# Reading a nanobody interface, mutant by mutant

The starting design is a nanobody set against a largely helical seed-plant protein annotated as angiotensin-converting enzyme 2, possibly one domain of it.

Target: MENVSAASYVRMVQYLIEKCLVYNMNEQECVAALSKHANIQPVIVATIWKELKKENKDFFKSYLRKMEDMRIVDEDDE

Starting nanobody: QVQLQESGGGLVQAGGSLRLSCAVSGSNFSRYQFGWYRQAPGKQREFVASISPLGLTMYRDSVKGRFTISRDNAKNTVYLQMNSLKPEDTAVYYCNAFLLPDIPTLEIVEYWGQGTQVTVSS

Backbone model:
């Protein structure tokens, strides 16, 4: 059984953030979900989210545009 | 149970390039986060790059702009393209697979390859 190091903790949080991305969450929703369900400090989630966004600008640009479009469509379908 | 087999290491002059490959056996390749780590003699193993199931990447600052991690889900292979190599890049490079299958328990599942030697001469 492996010890959880600081590096492994960061990788775990990154993995969890990606699961939130699969569910089309924005940063605030991801912070809330991981704080509530995985007991991760909000500042840690927010910091790692921002680093992922900084390192993956094209992905997050497309992701945020996609998420905004999906929410506009959902409102129109009502 | 996943097995990782690195290849592509060798001796190269400074400024040169190498491409490391990590062949991954087993099912569910697409669900793993993969990483490259390296260890020079007498030093701790250090992070180099990672790539997630969604294709998100992270890099050690000292390799940004020079190294590129990628994955090919059709070939079950992870790559590390290393350009503009420097003598300080000399190390054994390890491929790593990381999965978190049981989220409430936060149990980590991690696999390591045997490593491949990269030597950069001045």
């Amino acid at each position: 059984m492996e010890n959880v190091s600081a590096a492994s903790y960061v990788r775990m949080v990154q993995y969890l953030i990606e699961k939130c991305l699969v569910y089309n969450m924005n940063e605030q929703e991801c912070v809330a979900a991981l704080s509530k369900h995985a007991n991760i400090q909000p500042v840690i989630v927010a910091t790692i989210w921002k680093e992922l966004k900084k390192e993956n600008k094209d992905f997050f640009k497309s992701y945020l545009r996609k998420m905004e479009d999906m929410r506009i469509v959902d409102e129109d379908d009502e | 149970q996943v097995q990782l087999q690195e290849s592509g290491g060798g001796l190269v002059q400074a400024g040169g390039s190498l491409r490391l490959s990590c062949a991954v056996s087993g099912s569910n390749f697409s669900r793993y986060q993969f990483g490259w780590y390296r260890q020079a003699p007498g030093k701790q193993r250090e992070f180099v790059a990672s790539i997630s199931p969604l294709g998100l990447t992270m890099y050690r600052d000292s390799v940004k702009g020079r190294f590129t991690i990628s994955r090919d889900n059709a070939k079950n292979t992870v790559y590390l393209q290393m350009n503009s190599l420097k003598p300080e890049d000399t190390a054994v490079y390890y491929c790593n697979a990381f999965l978190l299958p049981d989220i409430p328990t936060l149990e980590i599942v991690e696999y390591w390859g045997q490593g491949t030697q990269v030597t950069v001469s001045s």

Numbering is sequential along each chain, not by an antibody scheme. The binder's CDR3 loop covers target Met12, Tyr15 and Leu16, while CDR2 lies across target Glu18 and reaches Phe59 and Phe60. Binder Gln33, Tyr37, Asn96 and Glu110 surround target Arg11 with polar contacts.

All structures and binding effects here are predicted by computer, not measured. Each mutant is made from the template, the best design so far.

## 1. R31L, L99R

What follows from R31L with L99R?

Prediction: The mutant is superior by the score and becomes the template. Binder position 31 keeps its backbone hydrogen bond to target Tyr15, and Arg99 rests against that ring as leucine did. These contacts do not explain the gain.

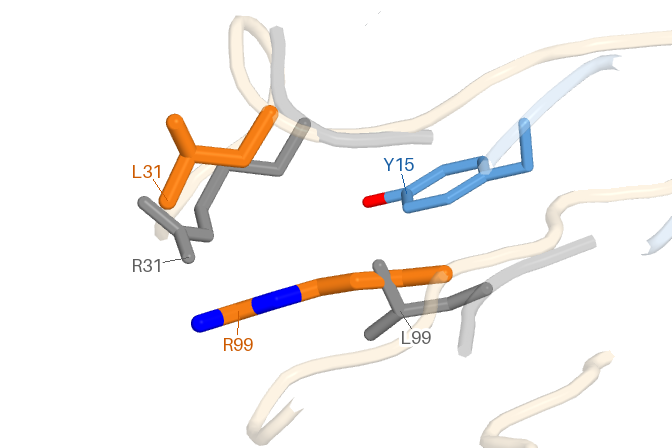
R31L and L99R beside target Tyr15, with old side chains gray, new ones orange and target residues blue. Each close-up shows one of several predicted models, with close polar atoms joined by dashes; the description keeps to bonds found in a majority of the models.

## 2. P53R, F98V

How does P53R fare with F98V?

Prediction: It is far inferior by the score. Binder Pro53 touches target Glu18 in the template, and Phe98 spans target Arg11, Met12 and Tyr15. Valine may be too short there, but the mutant cannot be placed reliably.

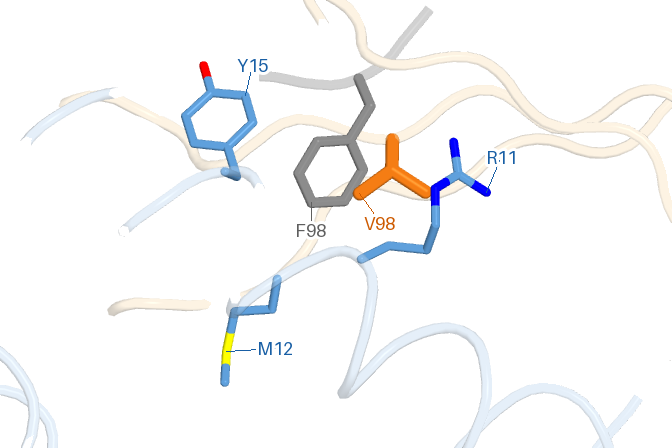
F98V with target Arg11, Met12 and Tyr15.

## 3. G35D, L100N

What do G35D and L100N do?

Prediction: By the score, the pair is far inferior. Binder Asp35 gains a salt bridge to target Arg11, but Gln33 loses its hydrogen bond there. Polar Asn100 adds a backbone hydrogen bond to target Tyr15 while giving up leucine's contact with target Leu16.

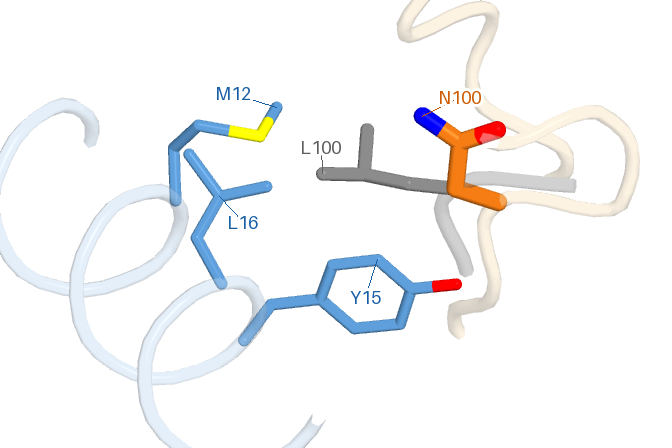
L100N with target Met12, Tyr15 and Leu16.

## 4. L31F, F34L, L100H

Where do L31F, F34L and L100H leave the design?

Prediction: They leave it far inferior by the score. Binder Phe31 loses the backbone bond to target Tyr15, and Leu34 lacks lasting contact. His100 meets target Met12 and Tyr15 but leaves Leu16, as does binder Leu106. No single mutation is isolated.

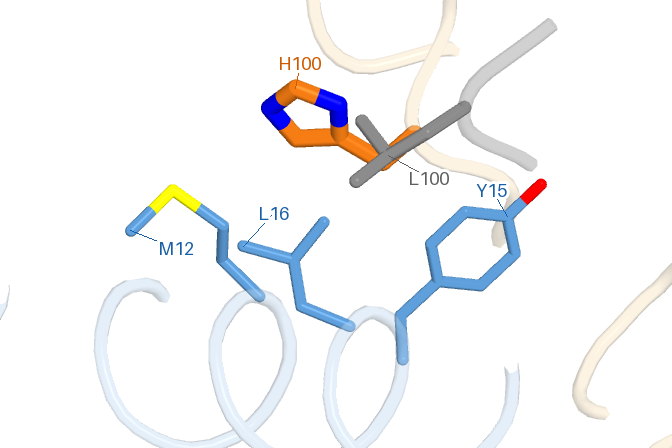
L100H near target Met12, Tyr15 and Leu16.

## 5. L31V, F34D

How does L31V with F34D compare?

Prediction: This mutant is inferior by the score. Binder Val31 keeps the backbone bond to target Tyr15, and position 34 still only grazes target Arg11. Aspartate may instead disturb the nanobody's core, where this position usually points.

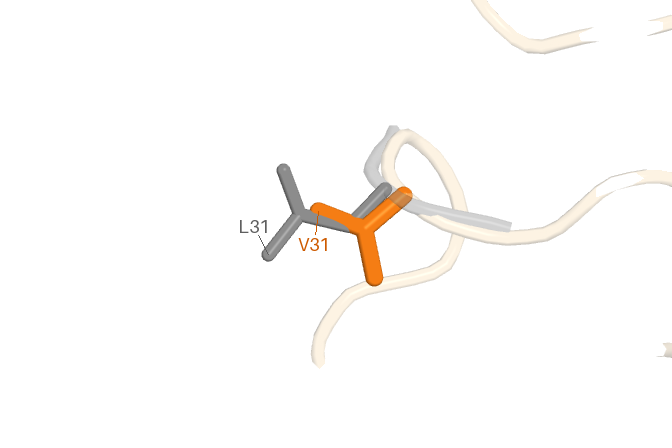
L31V, with no target residue near enough to draw.

## 6. S52M, P53R

What happens with S52M and P53R in CDR2?

Prediction: Superior by the score, this becomes the template. Binder Met52 trades serine's hydrogen bond to target Glu18 for packing against target Gln14, Glu18 and Leu52. Arg53 adds contact with target Tyr15 and a backbone bond to Glu18. Broader coverage may explain the gain, and Arg53's presence casts suspicion on F98V in mutant 2.

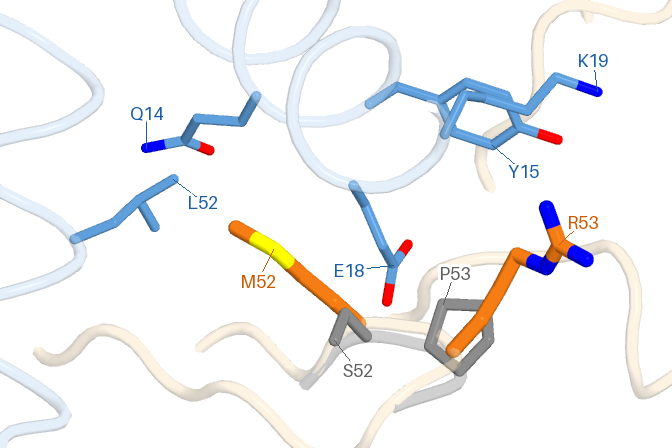
S52M and P53R among target Gln14, Tyr15, Glu18 and Leu52.

## 7. Q33I, L56V

What is the effect of Q33I and L56V?

Prediction: The result is far inferior by the score. Binder Ile33 cannot make the hydrogen bond that glutamine now offers target Glu18, and the shorter Val56 no longer reaches target Phe60. Either loss could matter.

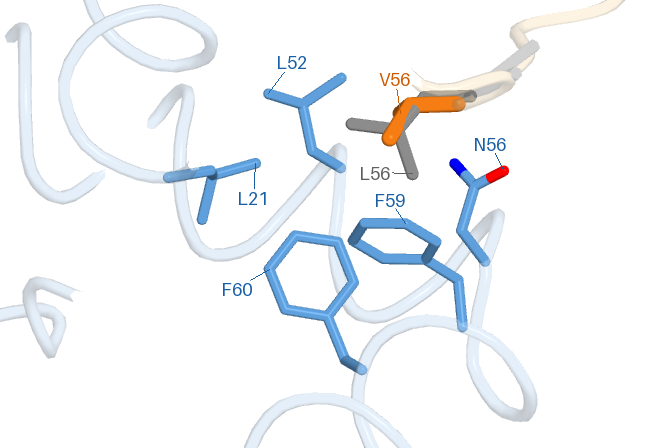
L56V beside target Asn56, Phe59 and Phe60.

## 8. M52F, F98H

How do M52F and F98H perform?

Prediction: They prove far inferior by the score. Binder Phe52 keeps methionine's partners, but His98 leaves target Arg11 and Met12 and only brushes Tyr15. Binder Asn96 also loses its bond to Arg11, suggesting that the trouble lies in CDR3.

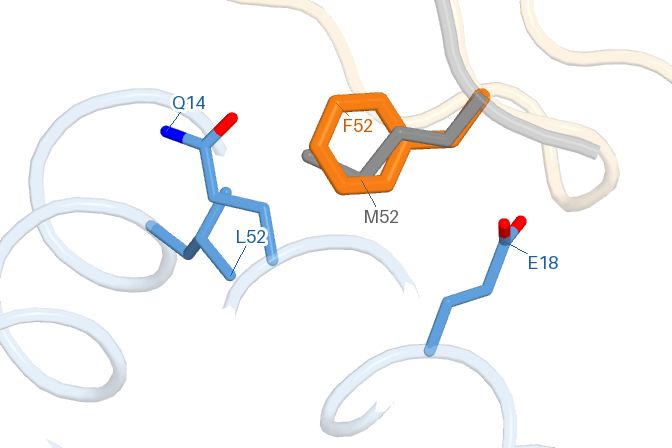
M52F with target Gln14, Glu18 and Leu52.

## 9. T57H, F98R

What comes of T57H with F98R?

Prediction: The score marks it far inferior. Binder His57 retains the backbone bond to target Asn56. Arg98 abandons target Met12 and Tyr15 and brings positive charge beside Arg11, probably causing repulsion.

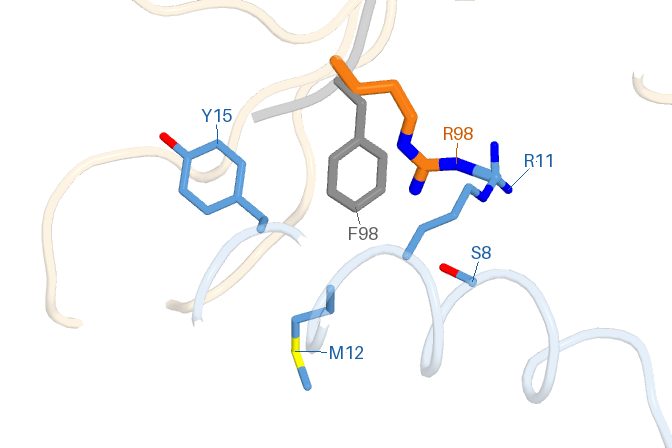
F98R near target Arg11, Met12 and Tyr15.

## 10. R99K, L106M, E110R

How do R99K, L106M and E110R fare together?

Prediction: The combination is far inferior by the score. Binder Lys99 and Met106 preserve contact with target Tyr15 and Met12, respectively. Arg110 replaces the salt bridge to target Arg11 with a hydrogen bond to Ser8, making charge reversal the likeliest cause.

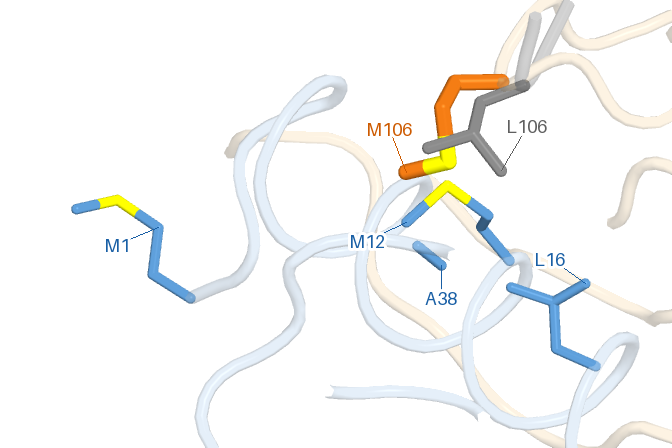
L106M near target Met12, Leu16 and Ala38.

## 11. T57Q, N96K, F98E

What results from T57Q, N96K and F98E?

Prediction: By the score, this mutant is far inferior. Binder Gln57 keeps its backbone bond. Glu98 forms a salt bridge with target Arg11 but sacrifices the ring's packing, while Lys96 puts a like charge where asparagine hydrogen-bonded to that arginine.

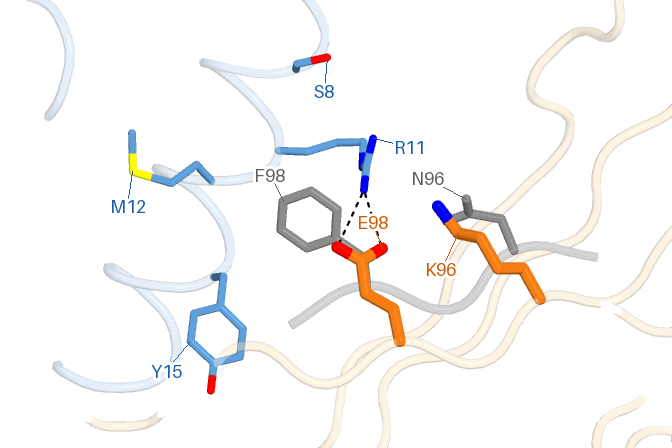
N96K and F98E beside target Arg11, Met12 and Tyr15.

## 12. R53E, F98Y

Where does R53E with F98Y stand?

Prediction: It is about level by the score, so the template stays. Binder Glu53 pairs with target Lys19 but approaches the negative Glu18, effects that may cancel. Tyr98 still lies against target Arg11 and Tyr15 and hydrogen-bonds to Met12's backbone.

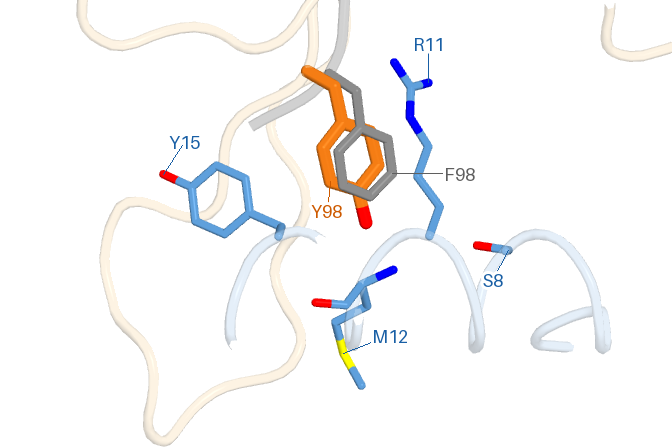
F98Y with target Arg11, Met12 and Tyr15.

## 13. N96Y, F98Y

What if F98Y accompanies N96Y?

Prediction: This pairing is far inferior by the score. Binder Tyr98 packs as in mutant 12, but Tyr96 loses asparagine's hydrogen bond and scarcely meets target Arg11. The comparison points to N96Y.

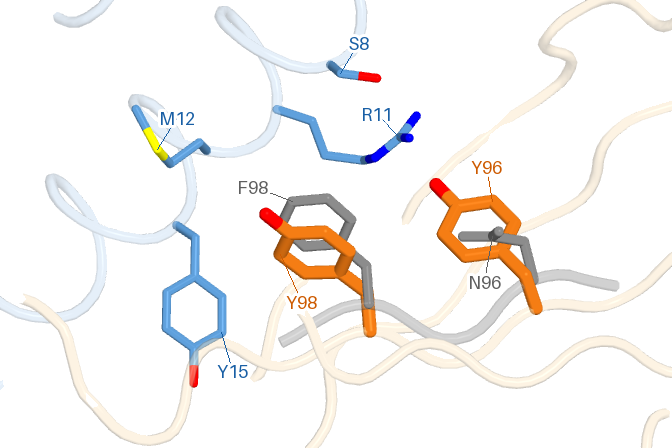
N96Y and F98Y near target Ser8, Arg11 and Tyr15.

## 14. L56H, L100I

How does the design respond to L56H and L100I?

Prediction: It becomes far inferior by the score. In the template, Leu56 contacts target Asn56, Phe59 and Phe60, and Leu100 covers target Met12, Tyr15 and Leu16. The mutant has no dependable placement, so contacts cannot settle the cause.

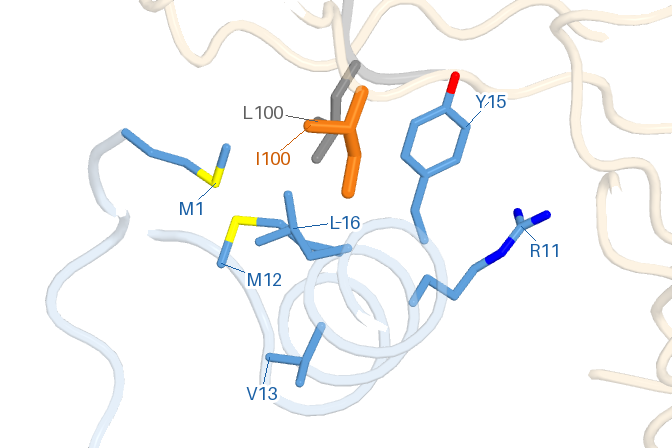
L100I, overlaid on the template's pose, near target Met12, Tyr15 and Leu16.

## 15. M58F, F98L, L100V

What do M58F, F98L and L100V bring?

Prediction: The mutant is superior by the score and is carried forward. Binder Phe58 keeps target Glu55, Leu98 keeps target Arg11, and Val100 keeps target Met12 and Tyr15, but each sheds other contacts, and Glu110 loses its salt bridge. Framework Tyr37, Arg45 and Phe47 gain packing against target Ala7, Val4 and Arg11, respectively. Smaller CDR3 side chains may let the framework settle closer.

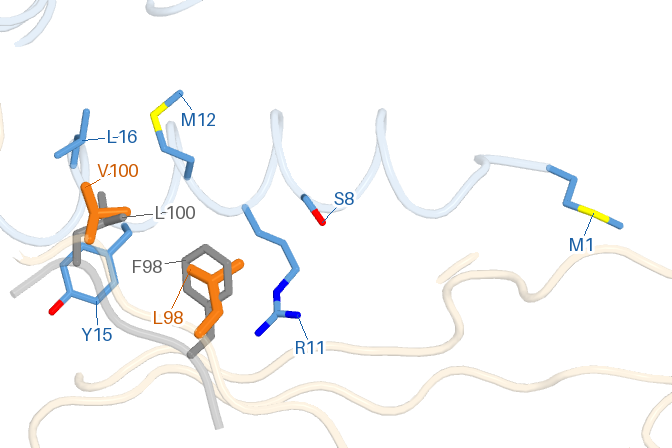
F98L and L100V with target Arg11, Met12, Tyr15 and Leu16.

## 16. Q33I, R53Y, L54N

What follows from Q33I, R53Y and L54N?

Prediction: The trio is far inferior by the score. Template Gln33 and Arg53 touch target Tyr15, and Leu54 lies against target Glu18 and Val22. Asparagine may suit that partly nonpolar spot poorly, but the mutant's position is uncertain.

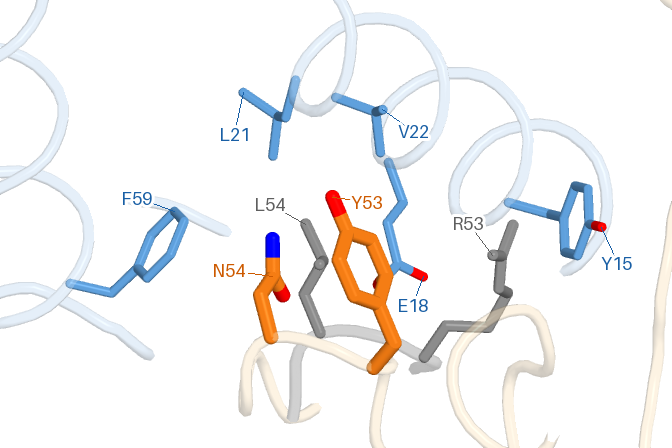
R53Y and L54N near target Tyr15, Glu18 and Val22.

## 17. R53L, Y59T

How does R53L with Y59T compare?

Prediction: The score is essentially unchanged, and the template stays. Binder Leu53 keeps contact with target Tyr15 and the backbone bond to Glu18, suggesting that arginine is dispensable. Thr59 adds hydrogen bonding to target Glu55 without net benefit.

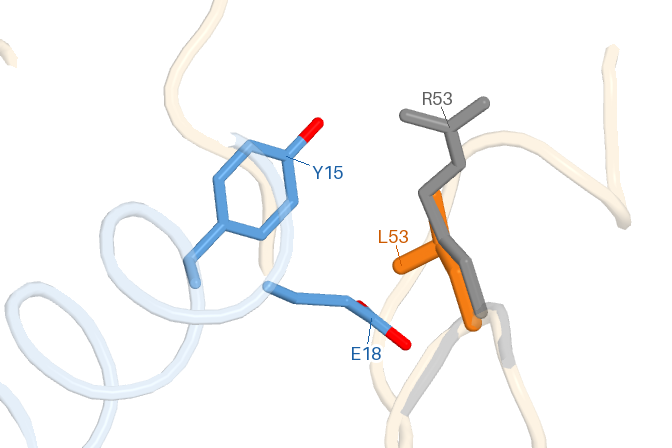
R53L beside target Tyr15 and Glu18.

## 18. L54M, N96Y

What happens with L54M and N96Y?

Prediction: The outcome is far inferior by the score. Binder Met54 holds target Glu18 but shifts from Val22 to Leu21 and Phe59. Binder Tyr96 again loses the bond to target Arg11, and some framework packing disappears. As in mutant 13, N96Y is the likelier cause.

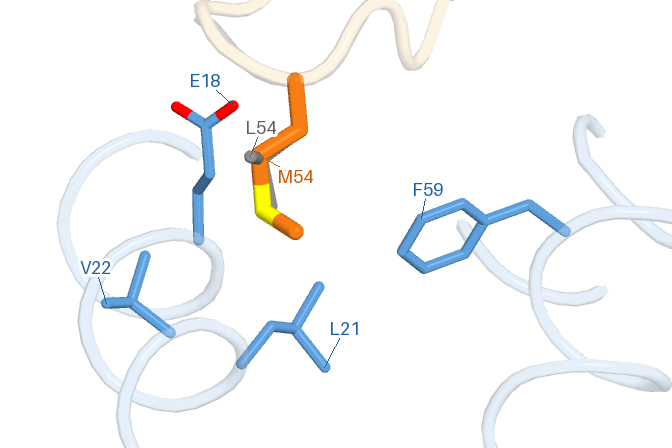
L54M among target Glu18, Leu21, Val22 and Phe59.

## What this target wants

Mutant 15 is the overall best, far superior to the start by the score, with a confidently predicted interface. It carries R31L, S52M, P53R, M58F, F98L, L99R and L100V.

Final nanobody: QVQLQESGGGLVQAGGSLRLSCAVSGSNFSLYQFGWYRQAPGKQREFVASIMRLGLTFYRDSVKGRFTISRDNAKNTVYLQMNSLKPEDTAVYYCNALRVPDIPTLEIVEYWGQGTQVTVSS

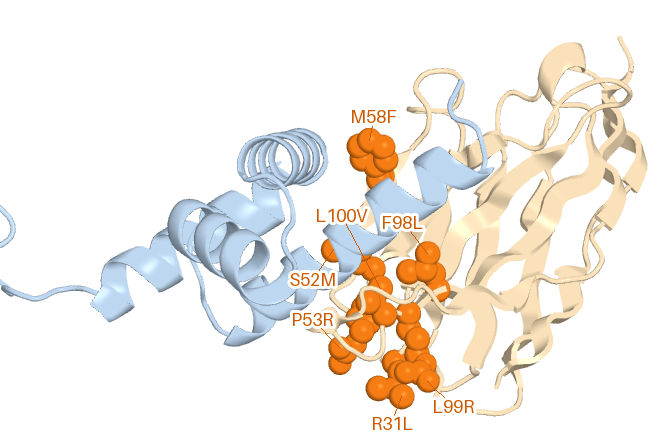
The final complex, with target pale blue, binder pale orange and side chains that differ from the start as orange spheres.

Because mutations come in groups, preferences at single positions are inferences. Around target Arg11, the predictions favor hydrogen bonds from binder Asn96 and Tyr37, with framework packing nearby. Along target Arg11, Met12 and Tyr15, they favor leucine or a phenylalanine-like ring at binder position 98 and valine or leucine at 100. Around target Glu18, they favor binder Met52 and backbone bonds from positions 53 and 54, with Leu56 reaching target Phe59 and Phe60. Binder position 53 accepts varied side chains.

The predictions argue against positive charge at binder positions 96, 98 or 110, tyrosine at 96, isoleucine at 33, polar residues at 100, and valine, histidine or glutamate at 98.